The target was the N-terminal domain of a bacterial N-acetylneuraminic acid synthase domain-containing protein.

Target sequence: MNAPYFVAEVSSNHNQNIKRCLSFIDTAADIGCSAIKFQLFRIEELFAPEILQKSPEHRKRKQWELPVSFLPEISACCCEKNIKFACTPFYLKAVDELFPYVDFYKIASYELL

The site comprised a β-strand near the target's N-terminus, the loops around it and a neighboring helix. A 73-residue minibinder paired its third strand with that strand and laid its first helix alongside.

Starting binder: MQRLKISYKDGMETYIELYDDGMIIVILNSDDPEDLREVFRRAKDFIERNKWIPGTTIKLNPPNDEDYYVEEV

The two are predicted to dock like this:
Amino acid sequence: MNAPYFVAEVSSNHNQNIKRCLSFIDTAADIGCSAIKFQLFRIEELFAPEILQKSPEHRKRKQWELPVSFLPEISACCCEKNIKFACTPFYLKAVDELFPYVDFYKIASYELL
Amino acid sequence: MQRLKISYKDGMETYIELYDDGMIIVILNSDDPEDLREVFRRAKDFIERNKWIPGTTIKLNPPNDEDYYVEEV
């Protein structure tokens, strides 16, 4: 019998705050999750410039992006707390940006784009 | 993959995704990382009570479950 592999998913609720990311990681590790999962997207990679120019709603999504600069600290924290780091890349370049840091990729089953 | 929304009597909602390989993703909707503790506890209880087996799906309308309401999303 295979034991369940629990993954805690952080959506936009990190609020672009590294300390919140680390708190989610610490809590997920403490409660026994096998991995914590983030999402890496960039609105400039996902939407045409014309859409971003015309749509405040699409531009507003920028505030929910996971900063790429967080990845080294997230990875280090996951390693220290012995929890796996998973992430969904939403643009092709994200695969390369995540490669040094993630334990595994999770591909999106659906998209809201 | 099966994606479920579980609604509890106290108003808490939990989203989970069940993958054929046994991976379970628990999605936090709250701004408070401490809410992960209760959401995770409830997700584990749900999996145990339904005796979920990787590669299968959970039946959505158990006739006598009074603790929560489940819907596929």

All structures and binding outcomes described here were computed, and none was measured. Every change was made in the binder, on the baseline, meaning the best design up to that point.

## Variant 1: positions 28, 33, 37 and 47

Changing leucine 28 to arginine, proline 33 to valine, arginine 37 to histidine and isoleucine 47 to asparagine was strongly disfavored by the calculation. Position 28, at the end of the binder's third strand, lost its backbone hydrogen bonds to target Glu9 and Asn13. In the helix, His37 gave up the salt bridge to target Asp30, and Val33 no longer reached target Ser23. No single change could be blamed.

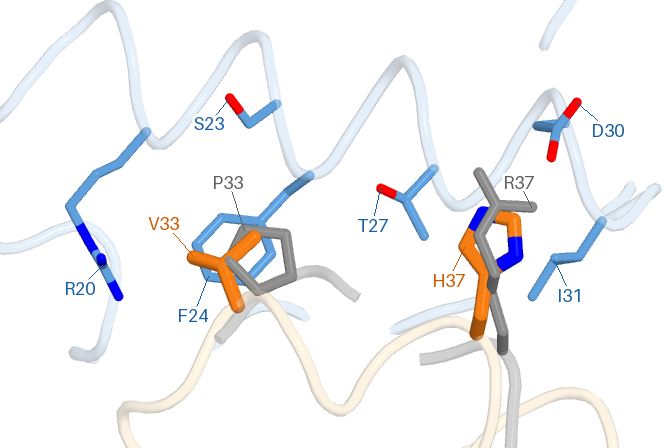
Arginine 37 to histidine and proline 33 to valine near target Ser23, Phe24 and Asp30, with old side chains gray, new ones orange and target residues blue. Throughout, dashed lines are the polar contacts of just the one model drawn; a bond that most other predictions lack is treated as absent in the text.

## Variant 2: position 24

Isoleucine 24 to tyrosine left predicted binding about the same. The new ring lay against target Pro4 and Phe6, as isoleucine had, and the backbone still paired with target Tyr5 and Val7. Extra bulk brought this strand position no new partners.

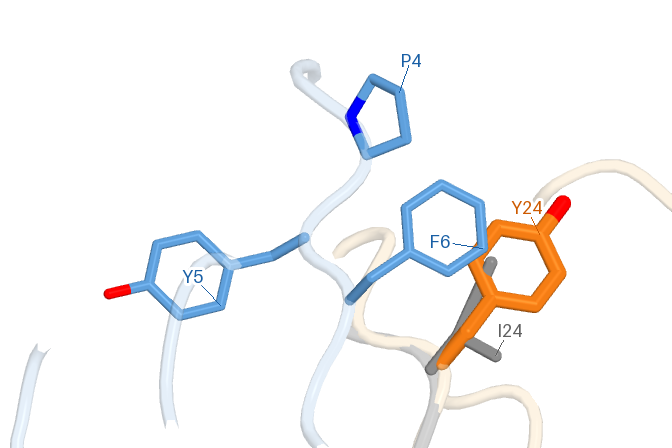
Isoleucine 24 to tyrosine, with target Pro4, Tyr5 and Phe6.

## Variant 3: position 28

The calculation was indifferent to leucine 28 to glutamate. Contact with target Phe24 disappeared, but the backbone bonds to target Glu9 and Asn13 survived, suggesting that they mattered more than the hydrophobic contact.

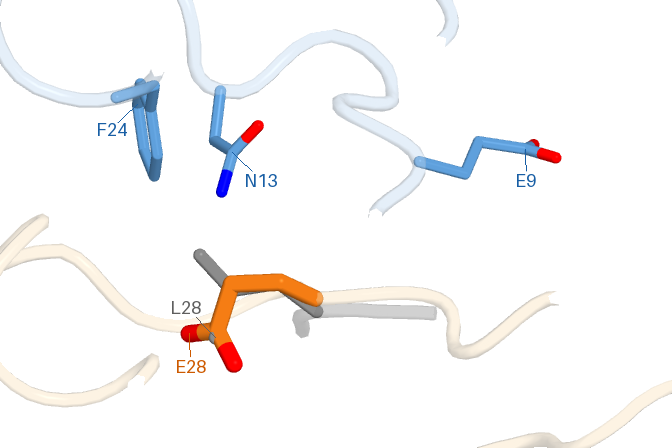
Leucine 28 to glutamate, with target Glu9, Asn13 and Phe24.

## Variant 4: positions 3, 25, 31 and 33

Together, arginine 3 to alanine, isoleucine 25 to phenylalanine, aspartate 31 to leucine and proline 33 to serine made little predicted difference. Positions 3 and 31 let go of target Tyr110 and Arg20, respectively, while Phe25 exchanged target Glu9 for Lys37. A new salt bridge from binder Glu17 to target Lys106 may have offset the losses.

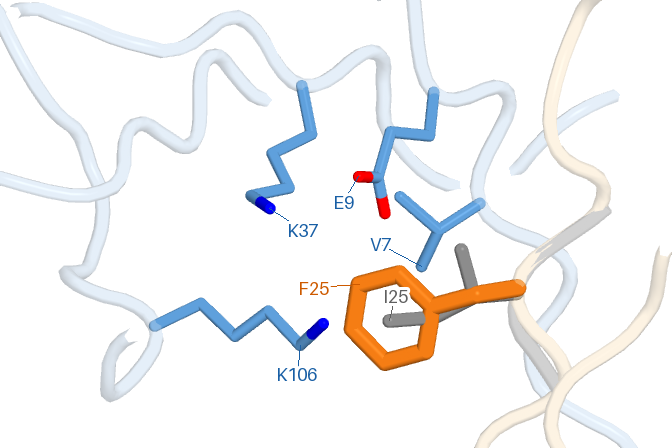
Isoleucine 25 to phenylalanine, with target Val7, Glu9, Lys37 and Lys106.

## Variant 5: position 36

With leucine 36 to methionine, the binder was predicted to bind more tightly, and this became the baseline. From the binder's helix, leucine had touched target Ala8, Thr27, Ala28 and Ile31. Methionine kept the last three and reached Phe24 instead of Ala8, its longer, flexible chain plausibly fitting the target helix better. Binder Phe40 also gained target Val7 and Ala8, and binder Asp31 formed a salt bridge with target Arg20.

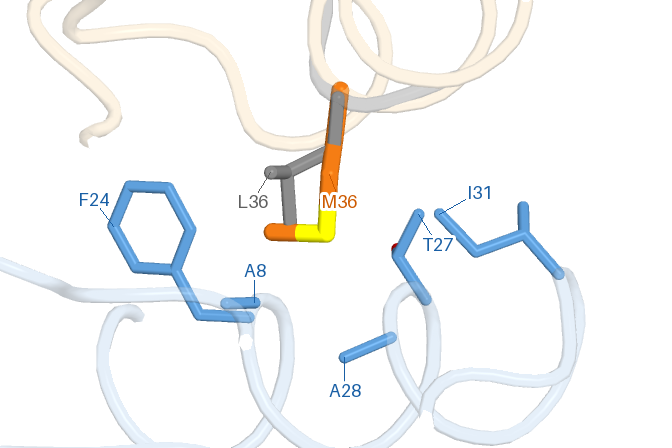
Leucine 36 to methionine, with target Ala8, Phe24, Thr27, Ala28 and Ile31.

## Variant 6: position 24

Isoleucine 24 to valine was neutral in the calculation, so the Met36 baseline stood. Valine, also β-branched and suited to strands, preserved the backbone pairing and the contact with target Phe6.

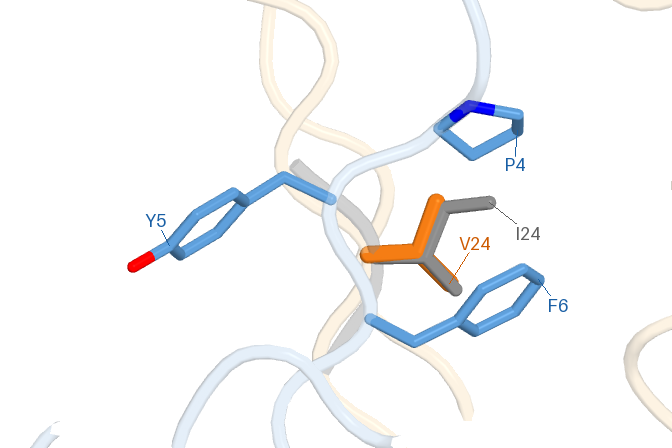
Isoleucine 24 to valine, with target Pro4, Tyr5 and Phe6.

## Variant 7: position 28

Leucine 28 to histidine was predicted to bind more weakly. Histidine kept the backbone bonds, and its side chain met target Phe24 instead of Glu9. Elsewhere, binder Phe40 lost target Val7 and Ala8, and the salt bridge to target Arg20 broke. A rigid ring may have shifted the interface.

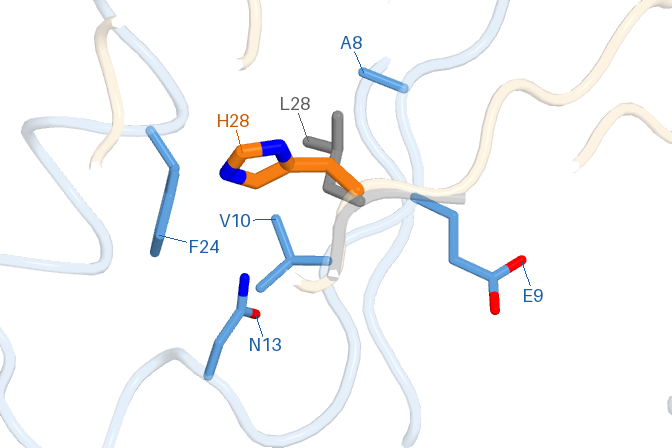
Leucine 28 to histidine, with target Glu9, Asn13 and Phe24.

## Variant 8: position 25

The calculation disfavored isoleucine 25 to histidine. This strand residue still touched target Val7 and Lys106 but lost Glu9, while binder Met23 and Phe40 withdrew from Val7. Phenylalanine had also lost Glu9 without a net penalty, albeit among other changes, so histidine's polarity beside Val7 seemed the likelier problem.

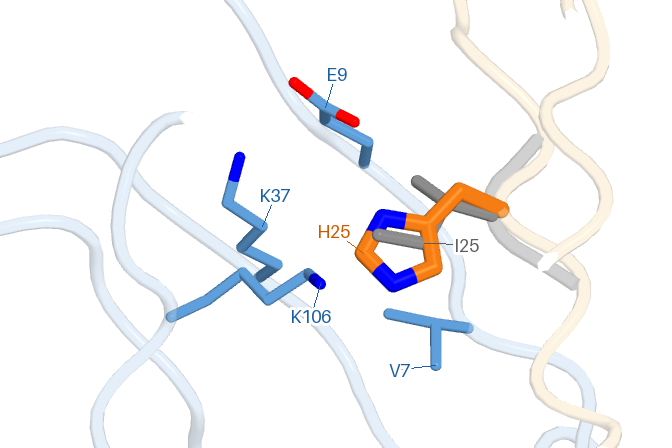
Isoleucine 25 to histidine, with target Val7, Glu9 and Lys106.

## Variant 9: position 27

Predicted binding hardly moved with isoleucine 27 to leucine. Both isomers rested against target Glu9, so the branching of this strand residue appeared unimportant.

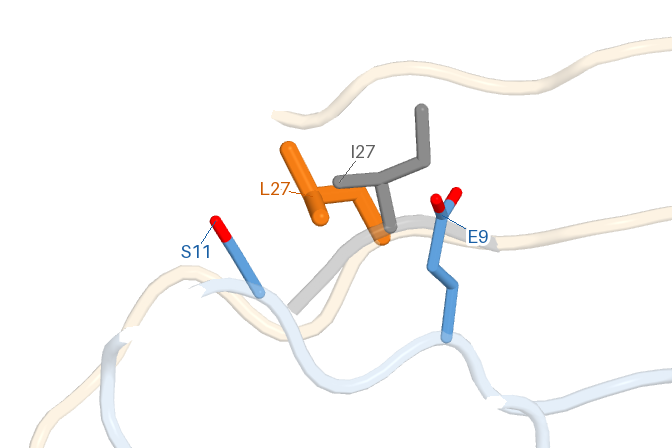
Isoleucine 27 to leucine, with target Glu9 and Ser11.

## Variant 10: position 19

Tyrosine 19 to glutamate was neither favored nor disfavored by the calculation. On the binder's second strand, tyrosine had hydrogen-bonded to target Lys106 and Ser109. Glutamate replaced these bonds with a salt bridge to Lys106, apparently an even trade.

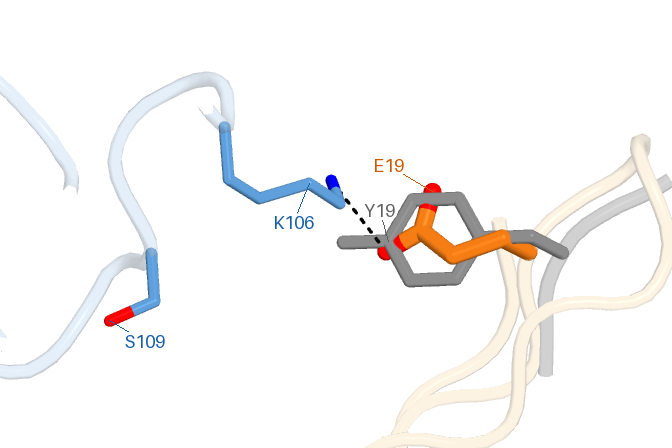
Tyrosine 19 to glutamate, with target Lys106 and Ser109.

## Variant 11: position 28

Leucine 28 to glutamate, now on the Met36 baseline, again left predicted binding level. Glu28 held its backbone bonds, added one to target Ser11 and touched target Phe24. The salt bridge to target Arg20 vanished without evident cost, so its loss alone probably did not explain the histidine 28 result.

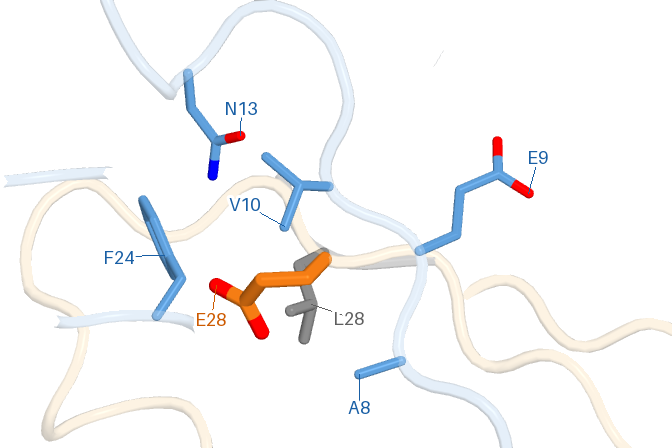
Leucine 28 to glutamate, with target Glu9, Asn13 and Phe24.

## Variant 12: positions 19, 27, 33 and 36

Tyrosine 19 to glutamine, isoleucine 27 to lysine, proline 33 to leucine and methionine 36 to glutamine were jointly predicted to bind much like the baseline. Gln36 retained only target Phe24, and Gln19 and Leu33 each lost a partner. Lys27 lay against target Glu9, where opposite charges might have compensated, but the contacts did not clearly explain the tolerance.

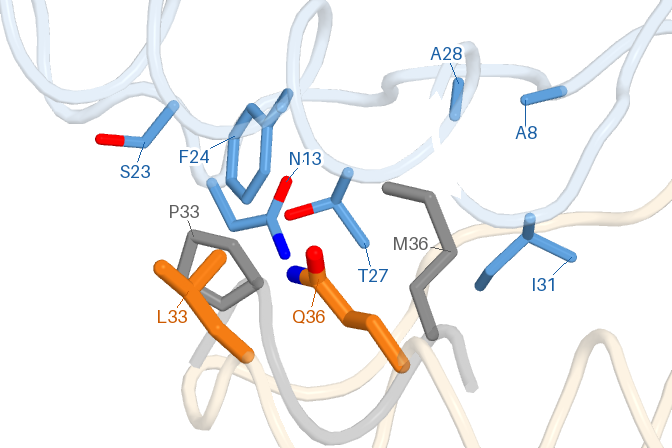
Methionine 36 to glutamine and proline 33 to leucine, with target Ser23, Phe24, Thr27 and Ile31.

## Variant 13: positions 17, 22, 23 and 24

The combination of glutamate 17 to histidine, glycine 22 to asparagine, methionine 23 to phenylalanine and isoleucine 24 to alanine was predicted to bind more weakly. His17 removed a like-charge pairing with target Glu9, and Asn22 added hydrogen bonds to target Ala3 and Tyr5. However, Phe23 traded target Lys106 for Phe104, and binder Val26 lost target Phe6. Alanine's small size and lower strand propensity may have contributed, though no change was isolated.

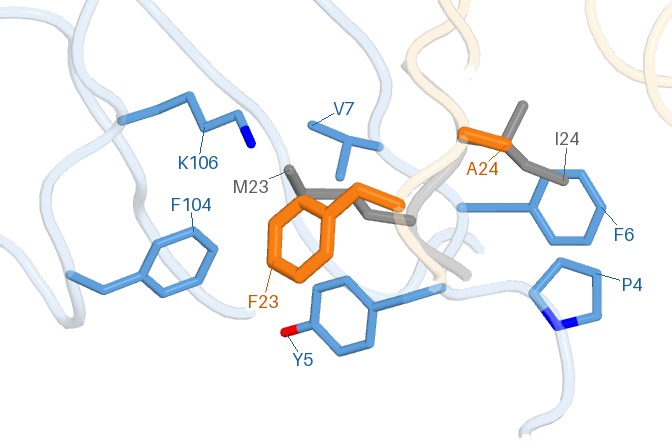
Methionine 23 to phenylalanine and isoleucine 24 to alanine, with target Phe6, Val7, Phe104 and Lys106.

## Variant 14: positions 24, 29, 31 and 32

Isoleucine 24 to valine, asparagine 29 to aspartate, aspartate 31 to glutamate and aspartate 32 to asparagine were favored by the calculation, and all four entered the baseline. Valine alone had been neutral, which pointed to the three loop changes or the combination. Local contacts explained little: Asp29 only grazed the target, Asn32 made no lasting contact, and Glu31 kept the backbone bond to target Arg20 without the salt bridge. Farther away, binder Asp21, Trp52 and Ile53 newly engaged target Tyr5, Pro4 and Met1, respectively.

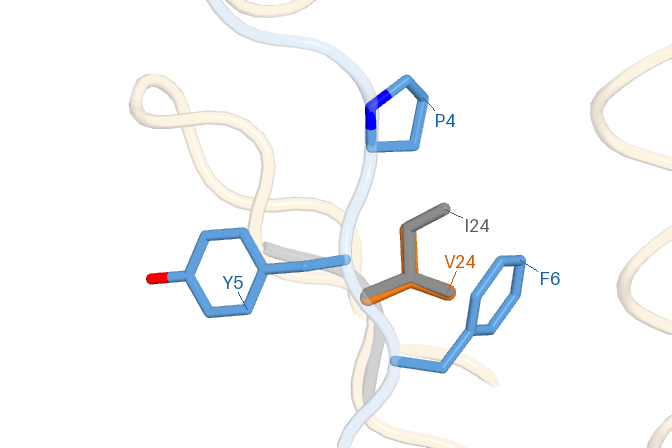
Isoleucine 24 to valine, with target Pro4, Tyr5 and Phe6.

## Variant 15: positions 28, 34, 47 and 54

Much weaker binding was predicted for leucine 28 to tyrosine, glutamate 34 to glycine, isoleucine 47 to leucine and proline 54 to aspartate. Tyr28, like histidine, met target Phe24, and it lost the backbone bond to target Ser11. Leu47 lost target Pro4, Asp54 lost target Met1, and glycine may have loosened the binder's helix. Any of these could have contributed.

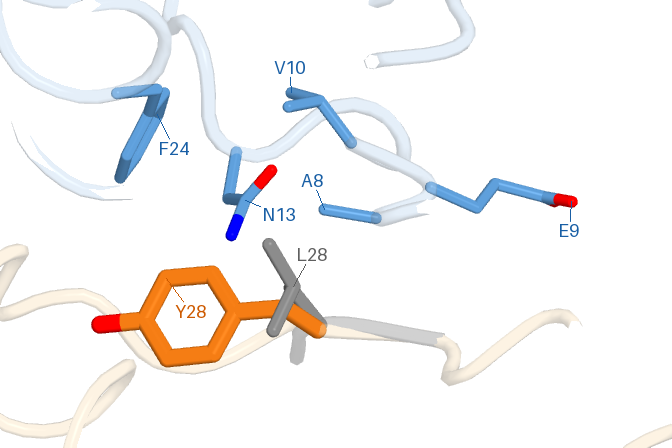
Leucine 28 to tyrosine, with target Glu9, Asn13 and Phe24.

## Variant 16: positions 17, 28, 37 and 53

The calculation heavily disfavored glutamate 17 to aspartate, leucine 28 to alanine, arginine 37 to methionine and isoleucine 53 to alanine. Ala28 lost its backbone bonds to target Glu9, Ser11 and Asn13, Met37 could not form the salt bridge to target Asp30, and Ala53 released target Met1. The first two losses echoed variant 1, although their separate costs remained unknown.

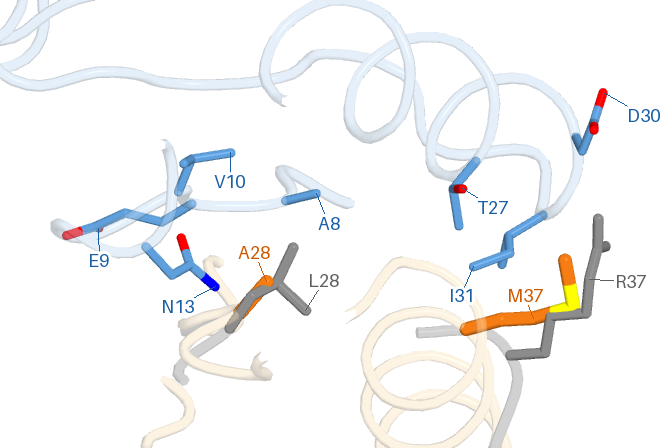
Leucine 28 to alanine and arginine 37 to methionine, with target Glu9, Asn13 and Asp30.

## What the predictions favored

The best design was variant 14, carrying Val24, Asp29, Glu31, Asn32 and Met36. It was predicted to bind more tightly than the start, with a confidently modelled interface.

Final binder: MQRLKISYKDGMETYIELYDDGMVIVILDSENPEDMREVFRRAKDFIERNKWIPGTTIKLNPPNDEDYYVEEV

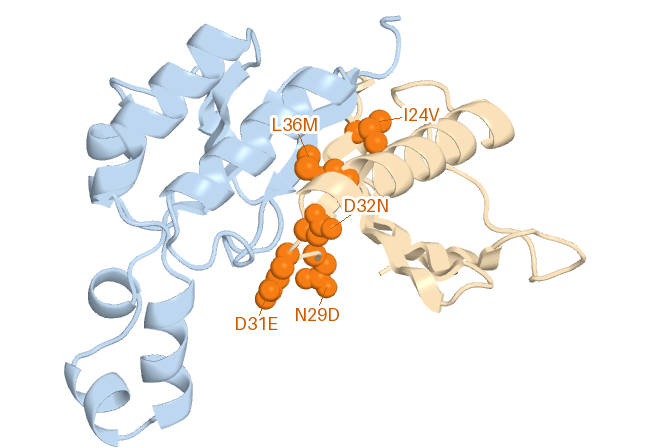
The final complex, with the target pale blue, the binder pale orange and side chains differing from the start as orange spheres.

The predictions favored unbroken backbone pairing of binder residues 22 to 28 with target Tyr5 through Glu9. Along that strand, binder position 24 accepted valine, isoleucine or tyrosine, position 25 suited a hydrophobic side chain, and position 28 accepted leucine or glutamate. Positions 19 and 27 were permissive.

In the binder's helix, methionine was favored over leucine at position 36, facing target Phe24, Thr27, Ala28 and Ile31. Phe40 covered the hydrophobic patch around target Phe6, and Arg37 paired with target Asp30. The calculation argued against histidine at binder position 25 or 28. On evidence from combined changes only, it also argued against arginine, tyrosine or alanine at 28 and against giving up Arg37.